# Designing a minibinder against a GerMN domain-containing protein

The target is a GerMN domain-containing protein from Micrococcaceae.

Target sequence: MTLFYVAVGDAGKAGPEIGCGDSLVATETGPTEFTNQVEASISALLANDAEELGSSGLRNALAASDLEYVSSMVDGDVVTVRLNGAVSSSGTCDDPRIVEQLKYTAMTAAGTGQAEILVEGEKIEEALSSK

Starting binder sequence: SEEEERVLKEILSLKAFILEQYSLAMSGELSEKEAEEFFEKSKEKLKKLYEYVRNNKASRSVIAKFYHASQIYSNAKAAYKKKLAQ

A model of the two together, with the target as the first chain:
Amino acid sequence: MTLFYVAVGDAGKAGPEIGCGDSLVATETGPTEFTNQVEASISALLANDAEELGSSGLRNALAASDLEYVSSMVDGDVVTVRLNGAVSSSGTCDDPRIVEQLKYTAMTAAGTGQAEILVEGEKIEEALSSK
Amino acid sequence: SEEEERVLKEILSLKAFILEQYSLAMSGELSEKEAEEFFEKSKEKLKKLYEYVRNNKASRSVIAKFYHASQIYSNAKAAYKKKLAQ
């Protein structure tokens, strides 16, 4: 599976640049069975409660969130992922980290170019902006 | 961009090729030699595509679809190796 984590202040060196000069970094957890790859990758990403992945400098912005995979669907080039629980953001730079970790992990699993993340039926961007 | 469209087509073509050849390998319609050649050719194509992804400001779509194809390759190779181990 491919899971995405954050290189803080990397400025696009190790992967696509996201907000605040951070980069998104692909990590591999090895091969899986040909099953629901979106469920498998999102659940694995959400199960990781460590804020930092060893001495690598990679950050897990989802570590403080209490989220659970519910379902997903693909329609055209868009994967939609439904989550239950609560998202937790520690600041303005944390919001894009959270969103992009989820979106890139979902898009990579589904093979789509776009993703939508819903938390308790609300778009994650909206859930983050209300907190 | 024209280059991005070409790269996307190449990724999607490689994904289709991997899935087709994987199906033949798992059904026993490929010899071990033919399966090994398919995995080697696919690996070489993925390496070239990775150079584009890491050395350019590739779009979200290119990045996601590249890693998706790479994941399919890895899963296919592991499943085939498991089949060979009986």

All the structures and binding effects described here come from computer prediction, not from laboratory measurement.

## Trial 1: Q71L

The starting design is our first template, the sequence on which substitutions are made. Its Gln71, on helix 3, rests against the target's Met1 and hydrogen-bonds to Gln37. The predicted effect of Q71L is much weaker binding.

Leucine touches both target residues, but the hydrogen bond is gone. The binder's Tyr67 also loses the target's Thr2, and the binder's Lys65 trades its packing against Gly111 and Thr112 for a backbone hydrogen bond to Gly111. This site seems to need a hydrogen-bonding group, which leucine lacks.

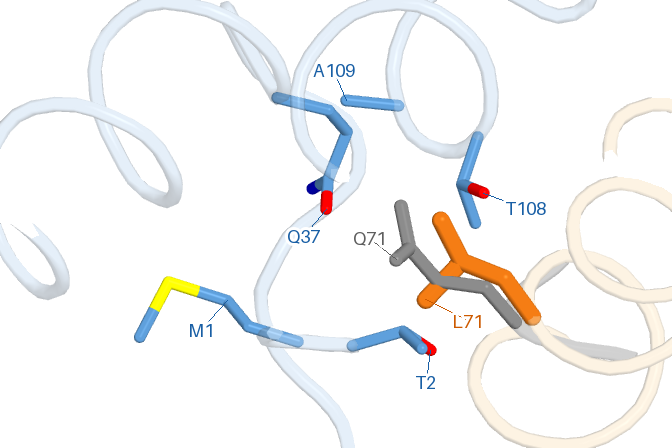
Q71L beside the target's Met1, Thr2 and Gln37, with the old side chain in gray, the new one in orange and target residues in blue. Throughout, dashed lines are the polar contacts of just the one model drawn; only those that persist from model to model count as bonds in the text.

## Trial 2: A76L

Ala76, on the binder's helix 3, lies against the target's Phe34. The prediction for A76L is a loss in binding.

Leucine makes no lasting contact with the target, and the binder's Tyr22, Ile72 and Asn75 all lose Phe34 too. Alanine's small size probably leaves room for the ring to settle among these residues.

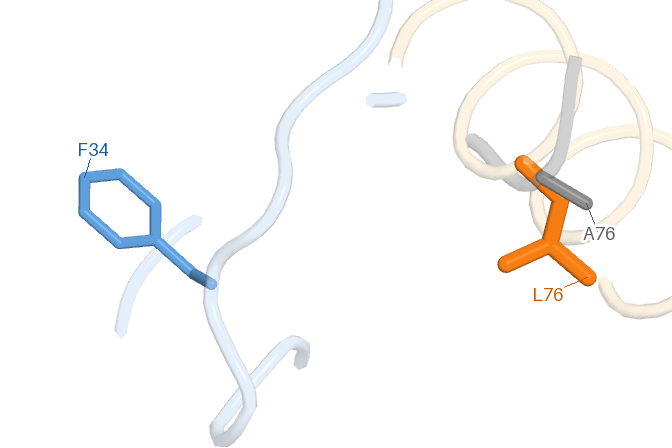
A76L with the target's Phe34.

## Trial 3: A64D

The binder's Ala64, also on helix 3, touches Met107 on a target helix. In this model, A64D appears to leave the binder far worse at binding.

No reliable bound arrangement emerges, so there are no new contacts to read. Plausibly, a larger, charged side chain fits poorly where a methyl group meets a greasy methionine.

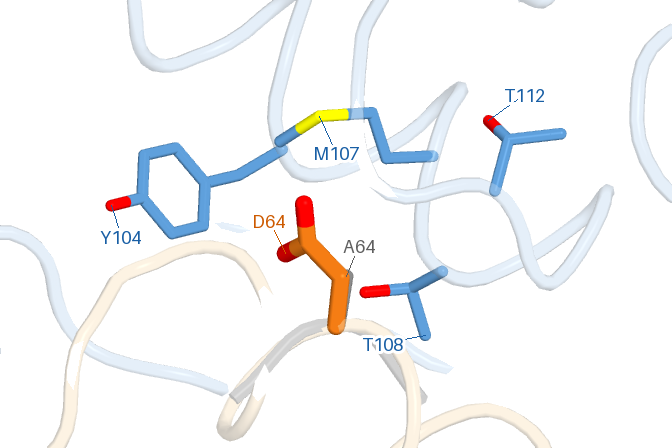
A64D laid onto the template's pose, near the target's Tyr104, Met107, Thr108 and Thr112.

## Trial 4: Y67M

Tyr67 reaches from the binder's helix 3 to the target's strand residues Thr2, Phe4 and Ala26, and to Thr108 on a helix. Relative to the template, Y67M is predicted to be highly detrimental to binding.

The model cannot place this variant with confidence. Methionine is hydrophobic, but a thin, flexible chain probably cannot cover this patch as a broad ring does.

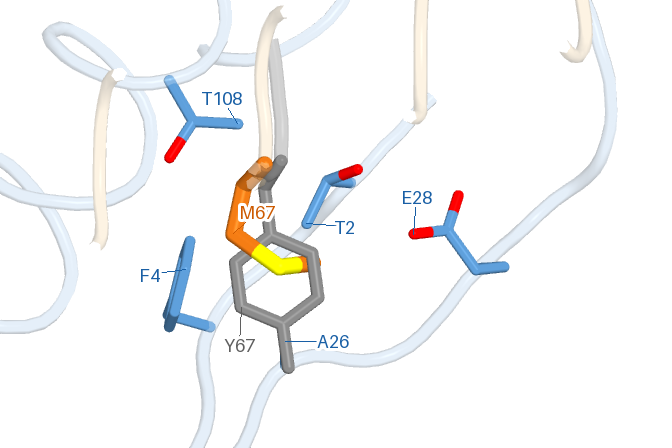
Y67M with the target's Thr2, Phe4, Ala26, Glu28 and Thr108.

## Trial 5: S74Y

Ser74, on the binder's helix 3, only grazes Pro31 in a target loop. S74Y is predicted to be strongly destabilizing for binding.

The position of the binder on the target becomes uncertain. Tyrosine may simply be too large for the gap, a reminder that a light contact does not guarantee spare room.

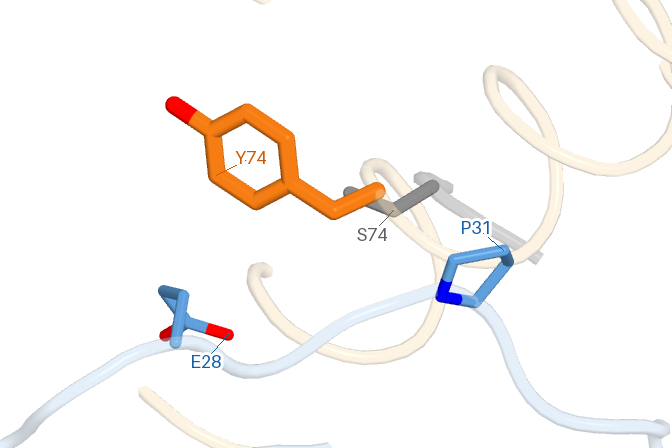
S74Y near the target's Glu28 and Pro31.

## Trial 6: N75H

One residue along, the binder's Asn75 nestles against the target's Pro31, Thr32 and Phe34 and hydrogen-bonds to the Thr32 backbone. Once N75H is made, the binder is expected to grip much more loosely than the template does.

Histidine keeps only the Pro31 contact. Farther away, the binder's Lys65 loses its packing against Gly111, and its Tyr67 loses Thr2 and Thr108. The bulkier ring apparently cannot reproduce the amide's backbone bond and may shift the helix.

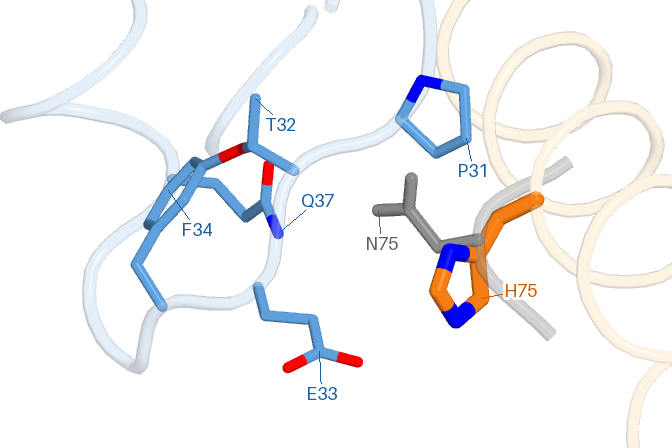
N75H beside the target's Pro31, Thr32, Glu33, Phe34 and Gln37.

## Trial 7: Q71S

The template still has Gln71, touching the target's Met1 and hydrogen-bonded to Gln37. The expected effect of Q71S is a large drop in binding strength.

Serine only brushes Gln37 and loses Met1. The binder's Lys65 rearranges as it does with Q71L, and its Asn75 stops packing against the target's Thr32. Polarity alone seems insufficient here, since serine's hydroxyl probably falls short of a partner.

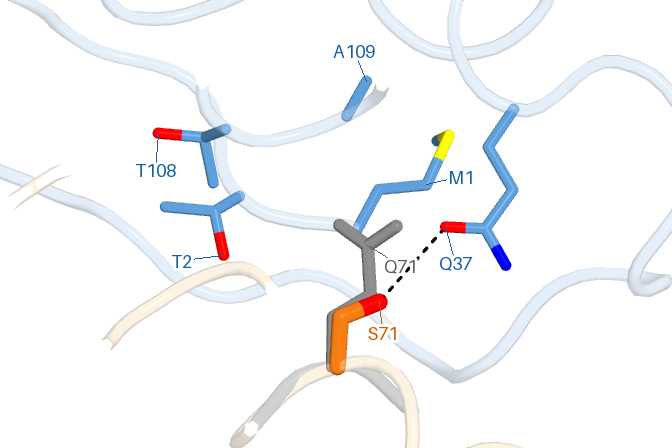
Q71S with the target's Met1, Thr2 and Gln37.

## Trial 8: I63K

Ile63, on the binder's helix 3, leans on the target's Pro16 and Tyr104. For I63K, the computed verdict is a heavy loss in binding.

The prediction yields no trustworthy complex. Those target rings offer a largely nonpolar surface, which presumably suits a branched hydrocarbon better than a charged group that prefers to stay in water.

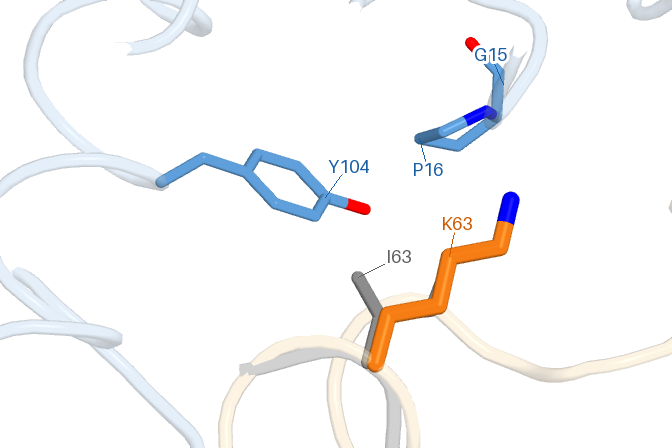
I63K laid onto the template's pose, near the target's Gly15, Pro16 and Tyr104.

## Trial 9: S61K

The binder's Ser61, early in helix 3, makes only glancing contact with the target's Asp77 and Gly113. In this model, S61K appears to make the binder worse at binding.

Lysine lies against Gly113 but forms no salt bridge with Asp77, which already pairs with the binder's Lys65. Lys65 gains a backbone hydrogen bond to Gly111 while losing its packing there and against Thr112. The added lysine may be crowding its neighbor.

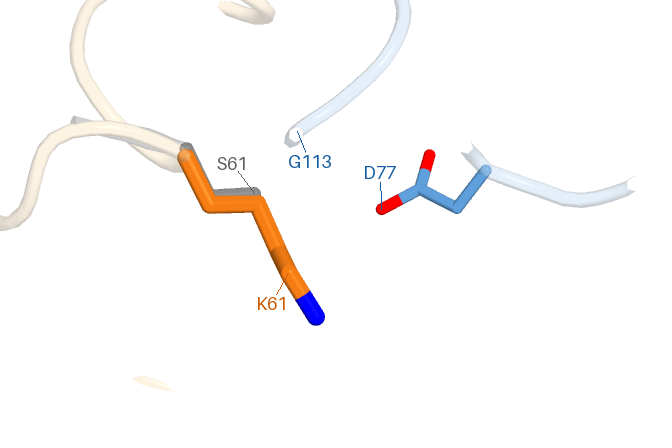
S61K near the target's Asp77 and Gly113.

## Trial 10: K41A

Lys41 sits on the binder's helix 2 and has no persistent contact with the target. Compared with the template, K41A is expected to be neutral for binding.

Alanine makes no contact either, as fits a position outside the interface. The template keeps its lysine.

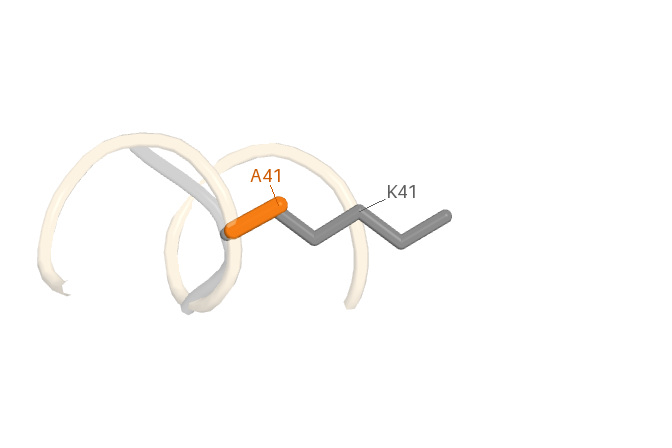
K41A, with no target residue close enough to be drawn.

## Trial 11: A64T

We return to the binder's Ala64 and its contact with the target's Met107. The model finds A64T severely destabilizing for binding.

As with aspartate, no convincing bound structure appears. Threonine is uncharged, so charge cannot explain both results. Both replacements are larger and more polar than alanine, and less favorable in a helix, so tight space is a reasonable but unproven explanation.

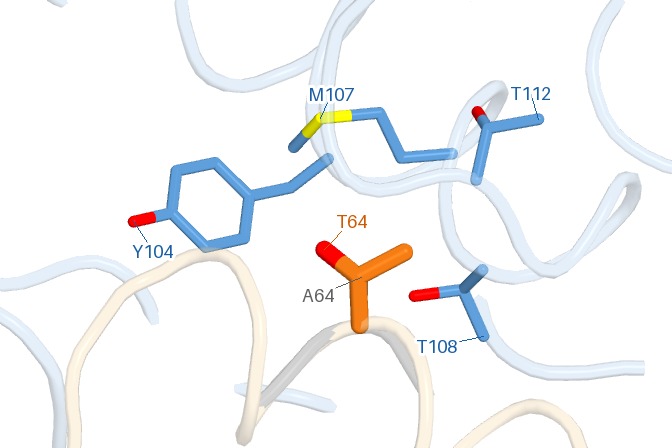
A64T laid onto the template's pose, near the target's Tyr104, Met107, Thr108 and Thr112.

## Trial 12: Y22D

Tyr22 reaches over from the binder's helix 1 to touch the target's Phe34. With Y22D, the predicted grip is far looser than the template's.

Aspartate has no stable target contact. The binder's Ile72 loses Phe34, and its His68 loses backbone hydrogen bonds to Ala109 and Gly111, although its Gln71 gains a bond to Thr2. Tyrosine probably helps enclose Phe34 and thereby steadies helix 3 on the target.

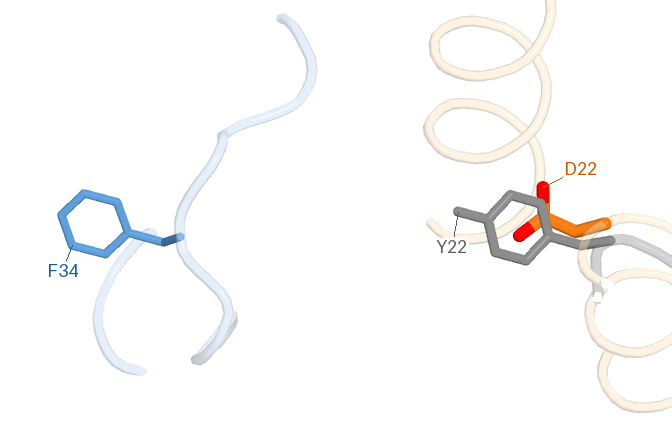
Y22D with the target's Phe34.

## Trial 13: Q71D

Here the binder's Gln71, which contacts the target's Met1 and hydrogen-bonds to Gln37, becomes aspartate. The predicted effect of Q71D is stronger binding, and this variant becomes the template.

Asp71 keeps Met1 and gives up the Gln37 bond for hydrogen bonds to both the backbone and side chain of the target's Thr2. Its carboxylate seems to have the right reach and chemistry to anchor on this strand, where neither leucine nor serine forms a hydrogen bond. That apparently outweighs sitting near the target's Glu28, which is also negative.

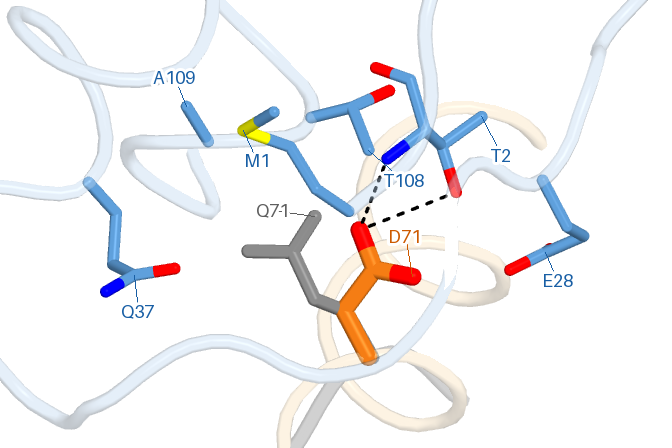
Q71D beside the target's Met1, Thr2, Glu28 and Gln37.

## Trial 14: A64T

Threonine again replaces the binder's Ala64, which faces the target's Met107, now in the template carrying Asp71. The computed verdict on A64T is a large loss in binding.

Once more the model finds no dependable placement. The new bonds to Thr2 do not rescue the substitution, suggesting that the preference for alanine is local to this site.

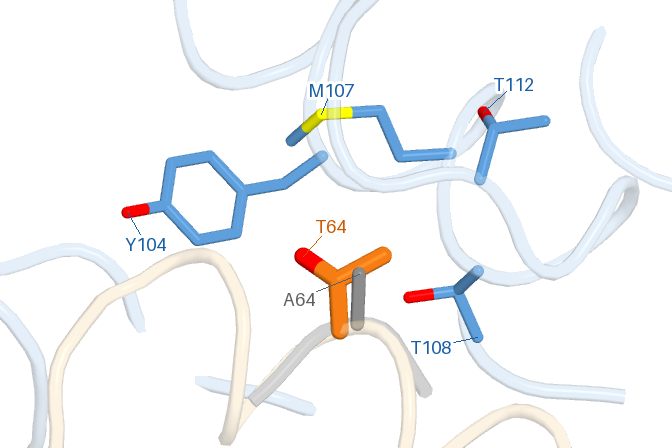
A64T laid onto the Asp71 template's pose, near the target's Tyr104, Met107, Thr108 and Thr112.

## Trial 15: S70K

Ser70, on the binder's helix 3, just skims the target's Glu28. In this model, S70K appears to leave the binder better at binding, and it joins Q71D in the template.

Lysine is long enough to form a salt bridge with Glu28, the likely source of the gain. It may also soften the repulsion between Glu28 and the binder's Asp71, though S70K is not tested without that aspartate.

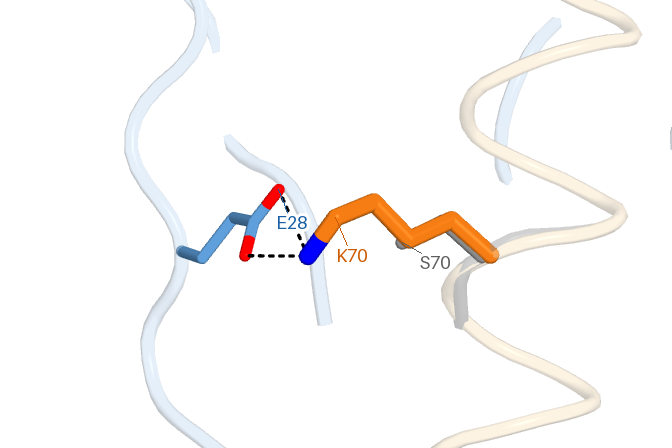
S70K with the target's Glu28.

## Trial 16: Y50E

Tyr50, on the binder's helix 2, has no regular contact with the target. Relative to the template, Y50E is predicted to be neutral for binding.

Glutamate brings a negative charge into the vicinity of the target's Glu28, but perhaps too distant or too exposed to water to matter. The substitution is not carried forward.

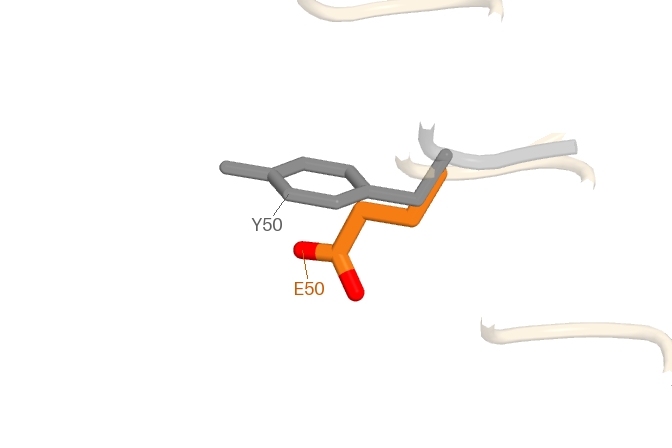
Y50E, with no target residue near enough to be drawn.

## The best design and what the target wants

The best design carries S70K and Q71D. It is predicted to bind far better than the starting design, with a confidently modelled interface.

Final binder sequence: SEEEERVLKEILSLKAFILEQYSLAMSGELSEKEAEEFFEKSKEKLKKLYEYVRNNKASRSVIAKFYHAKDIYSNAKAAYKKKLAQ

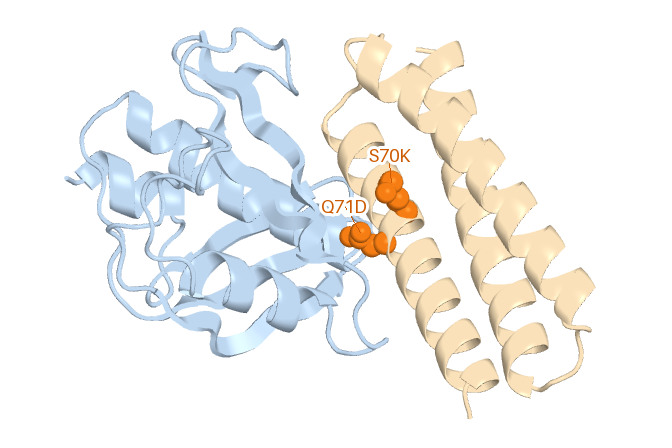
The whole final complex, with the target in pale blue, the binder in pale orange and the side chains changed from the start as orange spheres.

The predictions favor an interface carried by the binder's helix 3, with specific polar partners for the target's strands. Aspartate at binder position 71 hydrogen-bonds to Thr2, and lysine at 70 pairs with Glu28. Asparagine is preferred to histidine at 75, where it bonds to the target's Thr32.

On the nonpolar surfaces, the model favors keeping a branched hydrophobic residue at binder position 63, against the target's Phe4, Pro16 and Tyr104, and an aromatic ring at 67, against Thr2 and Ala26. The binder's Tyr22 joins Ile72, Asn75 and Ala76 around the target's Phe34. Small side chains fare best at binder positions 61, 64, 74 and 76.

The binder's Arg60 and Lys65 form salt bridges with the target's Glu100 and Asp77, respectively, and its His68 hydrogen-bonds to the backbone of Thr108, Ala109 and Gly111. These residues are never substituted, so their importance is inferred from contacts alone. The changes tried at 41 and 50 on helix 2 make little predicted difference.

The predictions argue against adding bulk at the small positions, putting charge on the nonpolar contacts at 22, 63 or 64, giving up the ring at 67, or leaving 71 or 75 without a hydrogen bond to the target.